Target, a bacterial DUF5615 domain-containing protein: MKFLADENVPLPSAVLLRHLGWNVRHIAEDCPSEKDSAVMKIARDEERILITFDRDYGELIFKRMLPSPAGIIYLRFEPYYPSEAGEIIAGLIETGKINFMGKFTVIRNDGHIRQRPLPV

Starting antibody Fv: VH: QVQLKQSGAELVRPGASVKLSCKASGYTFTSSLINWLKKRPGQGLEWIARIYPKNGKAYYNENFKDKATLTAEKSSSNVYMQLSSLTSEDSAVYFCARTGEFYDPDLPLTLEVWGTGTTVTVSS VL: DIVMTQSQKFMSTSGGDRVSITCKTSQNVYNFVAWFQQKPGQSPKLLIYSNTNRYTGVSDRFTGSGSGTEFIFTISYAQSEDLADYFCHQSYDAVLTFGAGTKLELK

In silico complex, binder last:
Amino acid sequence: MKFLADENVPLPSAVLLRHLGWNVRHIAEDCPSEKDSAVMKIARDEERILITFDRDYGELIFKRMLPSPAGIIYLRFEPYYPSEAGEIIAGLIETGKINFMGKFTVIRNDGHIRQRPLPV
Amino acid sequence: QVQLKQSGAELVRPGASVKLSCKASGYTFTSSLINWLKKRPGQGLEWIARIYPKNGKAYYNENFKDKATLTAEKSSSNVYMQLSSLTSEDSAVYFCARTGEFYDPDLPLTLEVWGTGTTVTVSS
Amino acid sequence: DIVMTQSQKFMSTSGGDRVSITCKTSQNVYNFVAWFQQKPGQSPKLLIYSNTNRYTGVSDRFTGSGSGTEFIFTISYAQSEDLADYFCHQSYDAVLTFGAGTKLELK
């Protein structure tokens, strides 16, 4: 699995995932502030699962029908510390029970996870 | 009090293997990463590998993948590094070092706490 | 691998002077820079993390600064207990790398 962390994801979460062996890009590392549609195009072209705190990606996918990346992880909570997103994602993968590929995944602070297939 | 206690000095023959230990105490063993570093006189530190004790997975510097093997024992809060096929180039002080715990706002990727070091001498 | 270069192997102090050690990186490491002190026969001690933050218990005489690919560690007035090796480190990459170190010596 390959990931793309949106600009609103703290860089320590992306770096933690790298230290745990995943291929992770972060938008702020080589791109100035990009529009959401441009971020989705990068994730799609590189076959990456997008990680974001931005609710607007749901509209781009399900209302505006923009082409989907490999997956979307929407973090619907206020992070308590910078590496929290990375730790949560790593923990979910470790369970072996969650597949992020082809899914729009919503993760809430109360532990609830909802997944919805991305449109073809 | 957070501590990493390392095993004592080793004097070994070329071609042998050695297993170094690093005992963690004073924190939640599964909430951080443990790294191993090599220090030879007149040289900078070299990163060997890291282990995530929660799942026992280790990640190696390419230069050490055929030299070092890391394991973790959750029940005793020990991390081990086995060095194989020893040569004079392996004579060094070896450190274990723990990152800050993941919940830490600033330190989860910083080598915060260091072990006491283990001197390995490969003779003759 | 990200190369961490400390061009000064040795620095001298007569005590009370300002000492600055430079670390250059082969690429941007953002603020994932730490500075360590090591005395003979001892483990490294963390002084500065995240480029500019002092670790708990570290004297305010020690500061970190810089950005991008050039980072600076400063002792505002050097004391005899500061005679040690000092080295930079990056944790931005999965492969951790270290500067070769700068030995602070008495003039």

The site is largely helical. Target Leu11, Pro12, Val15, Leu16, His19 and Leu20 form a mostly nonpolar patch, with Glu29, Tyr81, Ser83 and Glu87 around it. Antibody residues are marked HC (heavy chain) or LC (light chain) and numbered sequentially along each chain; unmarked residues are the target's. All structures and effects here are computed, and none is measured in an experiment.

Each variant is compared with the reference, the best design up to that point.

## HC 59 and LC 92

Problem: HC Tyr59 lies against Leu20 and Gly21 and hydrogen-bonds to the Leu20 backbone. LC Tyr92 touches Val15 and hydrogen-bonds to Glu29. What do HC Tyr59Gln and LC Tyr92Asp do together?

Solution: The pair is predicted to destabilize the complex greatly and is discarded. No reliable binding arrangement emerges. Losing two rings probably costs packing, and aspartate may repel Glu29.

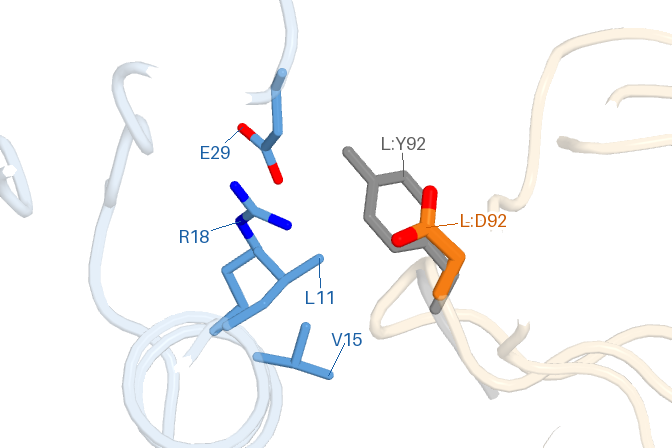
LC Tyr92Asp, overlaid on the reference pose near Leu11, Val15, Arg18 and Glu29, with the old side chain gray, the new one orange and target residues blue. Dashes in these pictures mark polar contacts in a single prediction; the text counts only contacts that most of the models share.

## LC 32 and LC 93

Problem: LC Phe32 covers Leu11, Pro12 and Val15, while LC Asp93 hydrogen-bonds to His19 through its backbone. How does LC Phe32Arg with LC Asp93Asn fare?

Solution: A large destabilization is predicted, so the starting design remains the reference. The model cannot place the antibody with confidence. A charge against three nonpolar residues is the likelier cause, though neither substitution is tested alone.

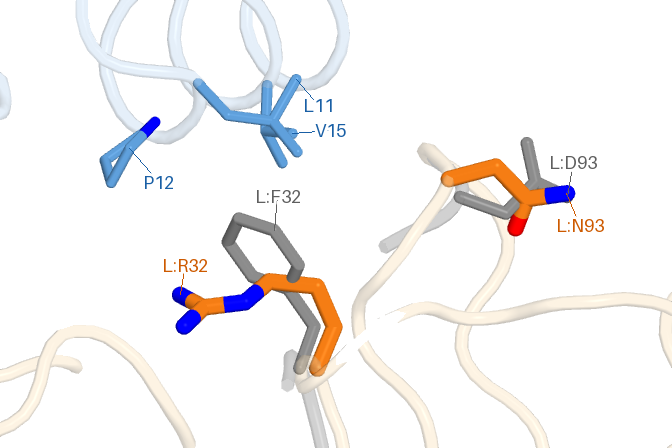
LC Phe32Arg and LC Asp93Asn, overlaid on the reference pose with Leu11, Pro12 and Val15.

## HC 33 and HC 109

Problem: HC Leu33 in CDR-H1 touches Leu20, and HC Leu109 in CDR-H3 rests on Pro12, Val15, Leu16 and His19. What follows from HC Leu33Phe and HC Leu109Phe?

Solution: Together they are predicted to stabilize the complex, and both enter the reference. HC Phe33 reaches Leu16 and His19 as well as Leu20, and HC Phe109 keeps the leucine's partners, although LC Tyr92 loses Val15. The larger rings probably cover the nonpolar helix face more fully.

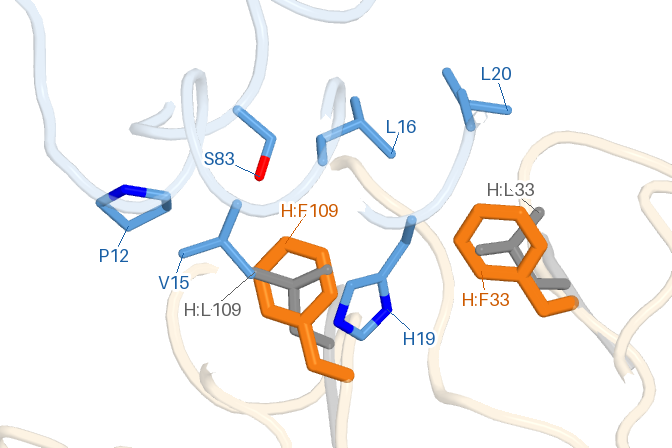
HC Leu109Phe and HC Leu33Phe with Pro12, Val15, Leu16, His19, Leu20 and Ser83.

## HC 102 and LC 32

Problem: HC Phe102 sits against Leu16 and Glu87, and LC Phe32 against Leu11, Pro12 and Val15. What is the effect of HC Phe102Leu plus LC Phe32Val?

Solution: The complex is predicted to be much less stable, and neither is kept. HC Leu102 retains Leu16 and has a backbone hydrogen bond to Ser83 but loses Glu87. LC Val32 only grazes Leu11. Both remain hydrophobic, which suggests that lost reach is the trouble.

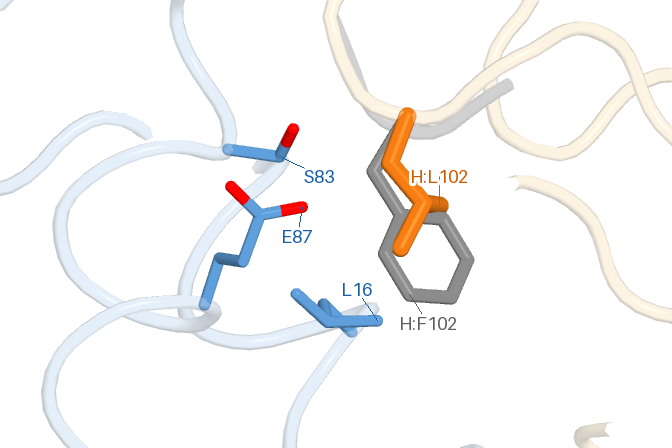
HC Phe102Leu with Leu16, Ser83 and Glu87.

## Valine at HC 33

Problem: HC Phe33 spans Leu16, His19 and Leu20. What happens with HC Phe33Val alone?

Solution: This substitution is predicted to destabilize the complex severely, so phenylalanine stays. The variant has no dependable docked structure. Valine is probably too short to bridge these neighboring helical turns.

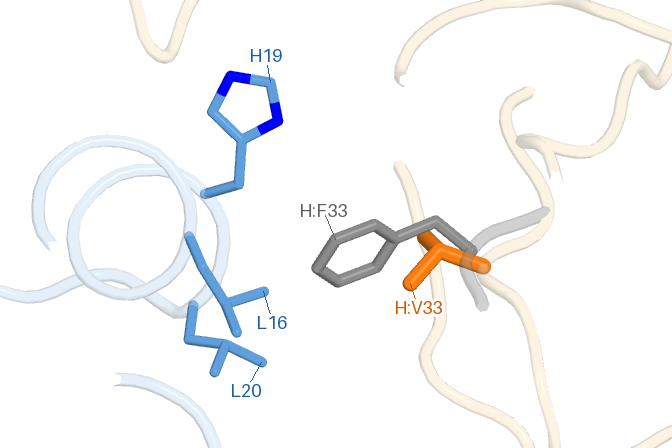
HC Phe33Val, overlaid on the reference pose with Leu16, His19 and Leu20.

## HC 50 and LC 32

Problem: HC Arg50 lies along His19 and hydrogen-bonds to its backbone, while LC Phe32 covers Leu11, Pro12 and Val15. How do HC Arg50Ser and LC Phe32Lys affect the complex?

Solution: They are predicted to destabilize it greatly and are dropped. The antibody's placement becomes uncertain. Serine probably cannot reach His19, and lysine brings charge to a nonpolar surface; either could be responsible.

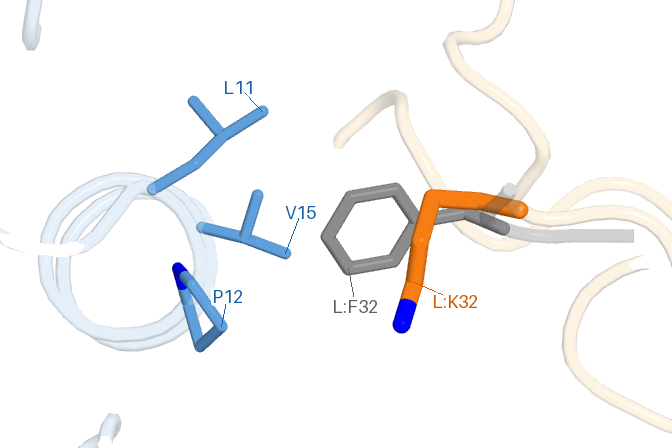
LC Phe32Lys, overlaid on the reference pose with Leu11, Pro12 and Val15.

## HC 54 and LC 93

Problem: HC Lys54 in CDR-H2 has no consistent target contact, and LC Asp93 in CDR-L3 bonds to His19 through its backbone. What comes of HC Lys54Arg with LC Asp93Gly?

Solution: The prediction is a more stable complex, and both are carried forward. HC Arg54 just brushes Glu94, and LC Gly93 preserves the His19 bond. LC Tyr92 regains Val15 and adds a backbone hydrogen bond to Arg18, while LC Tyr30 gains one to the Ala28 backbone. Glycine may let the loop settle closer, but its share cannot be separated from the arginine's.

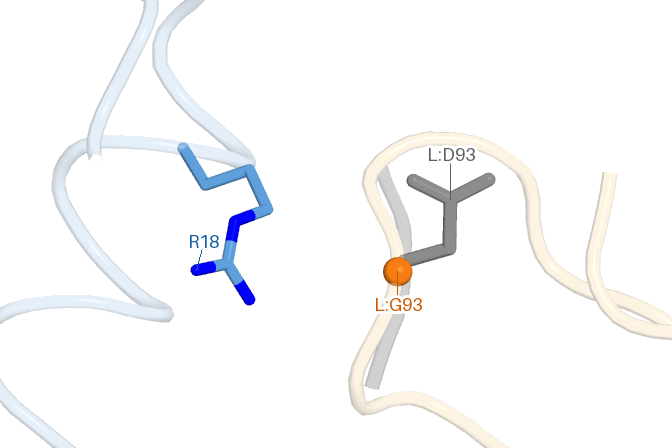
LC Asp93Gly beside Arg18.

## Tyrosine at LC 32

Problem: LC Phe32, in CDR-L1, contacts Leu11, Pro12 and Val15. What does the added hydroxyl of LC Phe32Tyr do?

Solution: It is predicted to destabilize the complex, and the reference is unchanged. The ring keeps Leu11 and Val15 but loses Pro12, and HC Tyr59 loses both its packing and its hydrogen bond with Leu20. The hydroxyl may fit this nonpolar spot poorly and shift the antibody.

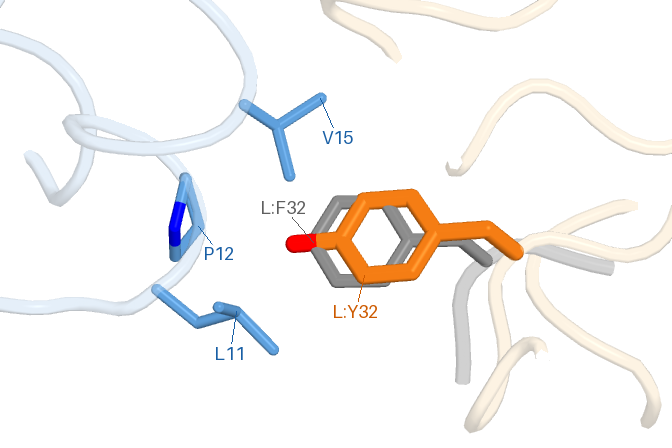
LC Phe32Tyr with Leu11, Pro12 and Val15.

## Aspartate at LC 91

Problem: LC Ser91 hydrogen-bonds to His19 through its backbone. How does the complex respond to LC Ser91Asp?

Solution: Predicted stability falls sharply, so serine is retained. No trustworthy pose is found. Aspartate has the same backbone, so its larger, charged side chain is presumably hard to accommodate near His19.

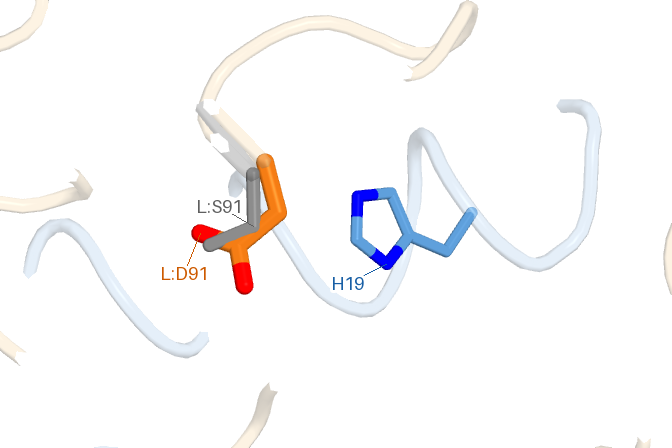
LC Ser91Asp beside His19.

## HC 109 and LC 92

Problem: HC Phe109 covers Pro12, Val15, Leu16 and His19. LC Tyr92 touches Val15 and hydrogen-bonds to Arg18 and Glu29. What results from HC Phe109Leu with LC Tyr92Arg?

Solution: This variant is predicted to destabilize the complex greatly and is set aside. The antibody docks differently: HC Leu109 touches only Pro12, while LC Arg92 forms a salt bridge with Glu87 and a backbone hydrogen bond to Ser83. These apparently do not repay the lost packing. Leucine at HC 109 suits the original pose in the starting design, so the arginine may drive the shift.

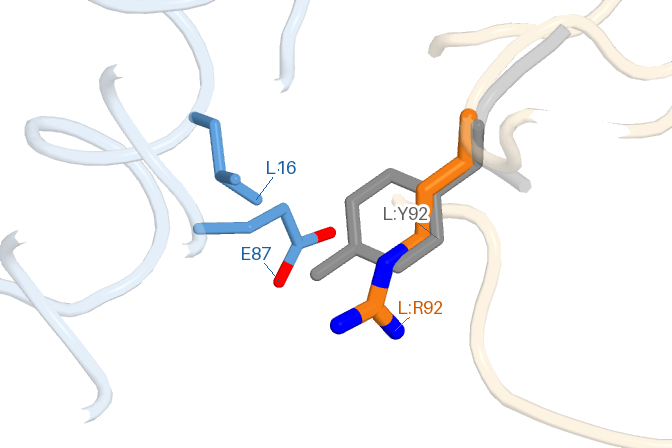
LC Tyr92Arg with Leu16 and Glu87, the reference antibody overlaid on the new pose.

## Lysine at HC 103

Problem: HC Tyr103, in CDR-H3, rests against Tyr81 in a target loop. What does HC Tyr103Lys change?

Solution: Lysine is predicted to stabilize the complex and joins the reference. It also lies against Tyr81, as its methylene chain allows. With the same partner and no new bond, the contacts do not explain the gain.

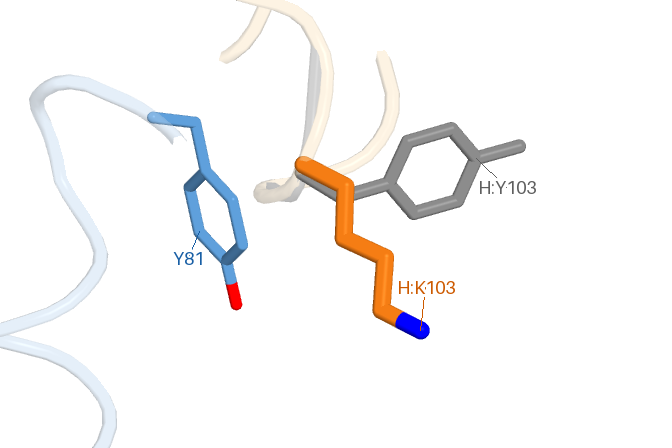
HC Tyr103Lys beside Tyr81.

## HC 109 and LC 94

Problem: HC Phe109 contacts Pro12, Val15, Leu16 and His19, and LC Ala94 now touches Arg18. What do HC Phe109Val and LC Ala94Trp do?

Solution: Strong destabilization is predicted, and both are discarded. The model settles on no convincing arrangement. Valine may leave a gap over the helix, tryptophan may crowd Arg18, or both.

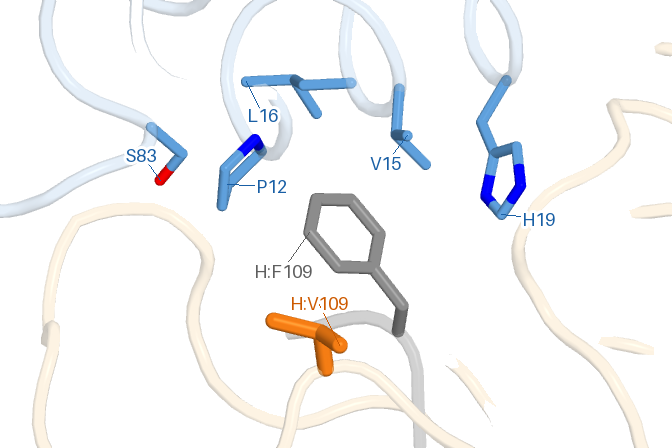
HC Phe109Val, overlaid on the reference pose with Pro12, Val15, Leu16, His19 and Ser83.

## HC 52 and HC 103

Problem: HC Tyr52 leans on Leu20, and HC Lys103 on Tyr81. How does HC Tyr52Arg with HC Lys103Pro compare?

Solution: The pair is predicted to destabilize the complex and is not kept. In an altered pose, HC Arg52 forms a salt bridge with Glu78, hydrogen-bonds to the Glu78 and Pro79 backbones and touches Tyr80. HC Pro103 only skims Asn8. Arginine may favor an acidic partner over Leu20, and proline may reshape CDR-H3.

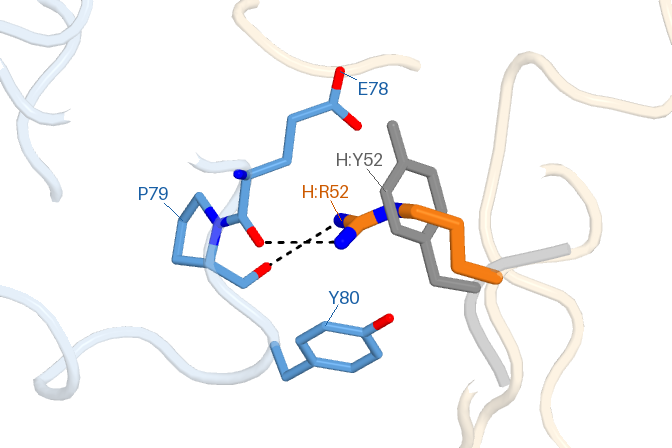
HC Tyr52Arg with Glu78, Pro79 and Tyr80, the reference antibody overlaid on the new pose.

## Tryptophan at HC 33

Problem: HC Phe33 meets Leu16, His19 and Leu20. What is the effect of HC Phe33Trp?

Solution: The complex is predicted to be heavily destabilized, so the reference stands. No pose is modelled with confidence. The double ring is probably too bulky, which, alongside the valine result, suggests a narrow size preference.

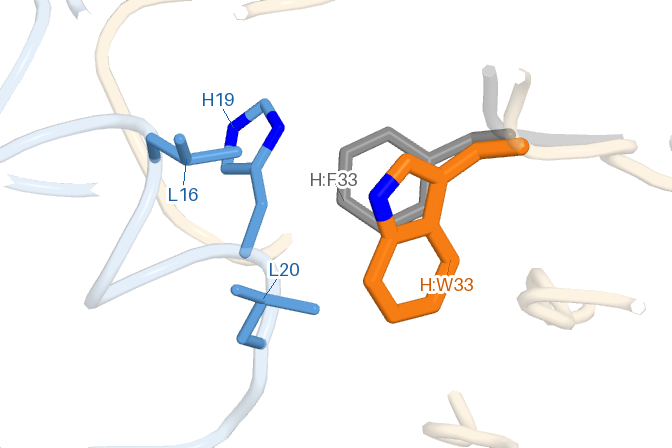
HC Phe33Trp, overlaid on the reference pose with Leu16, His19 and Leu20.

## Phenylalanine at LC 30

Problem: LC Tyr30, in CDR-L1, touches Leu11 and hydrogen-bonds to the Ala28 backbone. What happens when LC Tyr30Phe removes its hydroxyl?

Solution: The substitution is predicted to stabilize the complex and is adopted. The hydrogen bond disappears, but the ring now lies against Leu11, Ala28 and Glu29, and LC Tyr92 adds packing with Arg18. Closer packing appears to outweigh the lost bond.

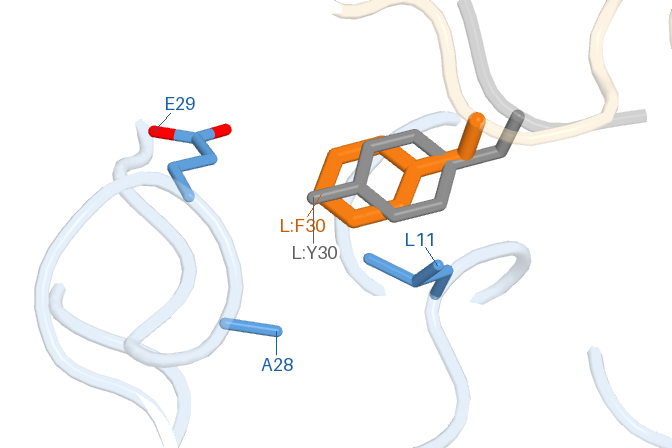
LC Tyr30Phe with Leu11, Ala28 and Glu29.

## What the target wants

The best design overall combines HC Leu33Phe, HC Lys54Arg, HC Tyr103Lys, HC Leu109Phe, LC Tyr30Phe and LC Asp93Gly. Its complex is modelled with confidence and predicted to be far more stable than the starting one.

Final sequence: VH: QVQLKQSGAELVRPGASVKLSCKASGYTFTSSFINWLKKRPGQGLEWIARIYPRNGKAYYNENFKDKATLTAEKSSSNVYMQLSSLTSEDSAVYFCARTGEFKDPDLPFTLEVWGTGTTVTVSS VL: DIVMTQSQKFMSTSGGDRVSITCKTSQNVFNFVAWFQQKPGQSPKLLIYSNTNRYTGVSDRFTGSGSGTEFIFTISYAQSEDLADYFCHQSYGAVLTFGAGTKLELK

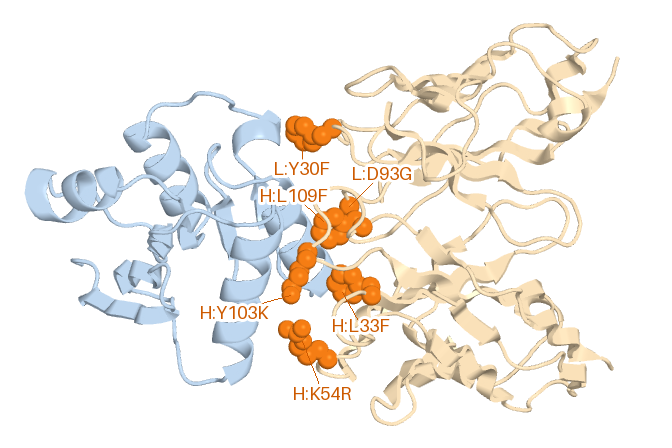
The final complex, with the target pale blue, the antibody pale orange and side chains that differ from the start as orange spheres.

The predictions favor aromatic cover over the target's nonpolar patch from Leu11 to Leu20. Phenylalanine is preferred at HC 33, LC 30 and LC 32, where single substitutions test it, and is also present at HC 102 and HC 109, with tyrosines at HC 52, HC 59 and LC 92.

Hydrogen bonds surround this packing. HC Arg50 and the backbones of LC Ser91 and LC Gly93 hold His19, HC Tyr59 holds Leu20, LC Tyr92 holds Arg18 and Glu29, and HC Asn55 reaches Glu94. The favored design keeps LC 91, 93 and 94 small and has lysine at HC 103 against Tyr81.

The predictions argue against valine or tryptophan at HC 33, tyrosine at LC 32 and aspartate at LC 91. Paired substitutions also warn, less directly, against shrinking the rings on the patch or replacing them with charges, even when a salt bridge forms elsewhere.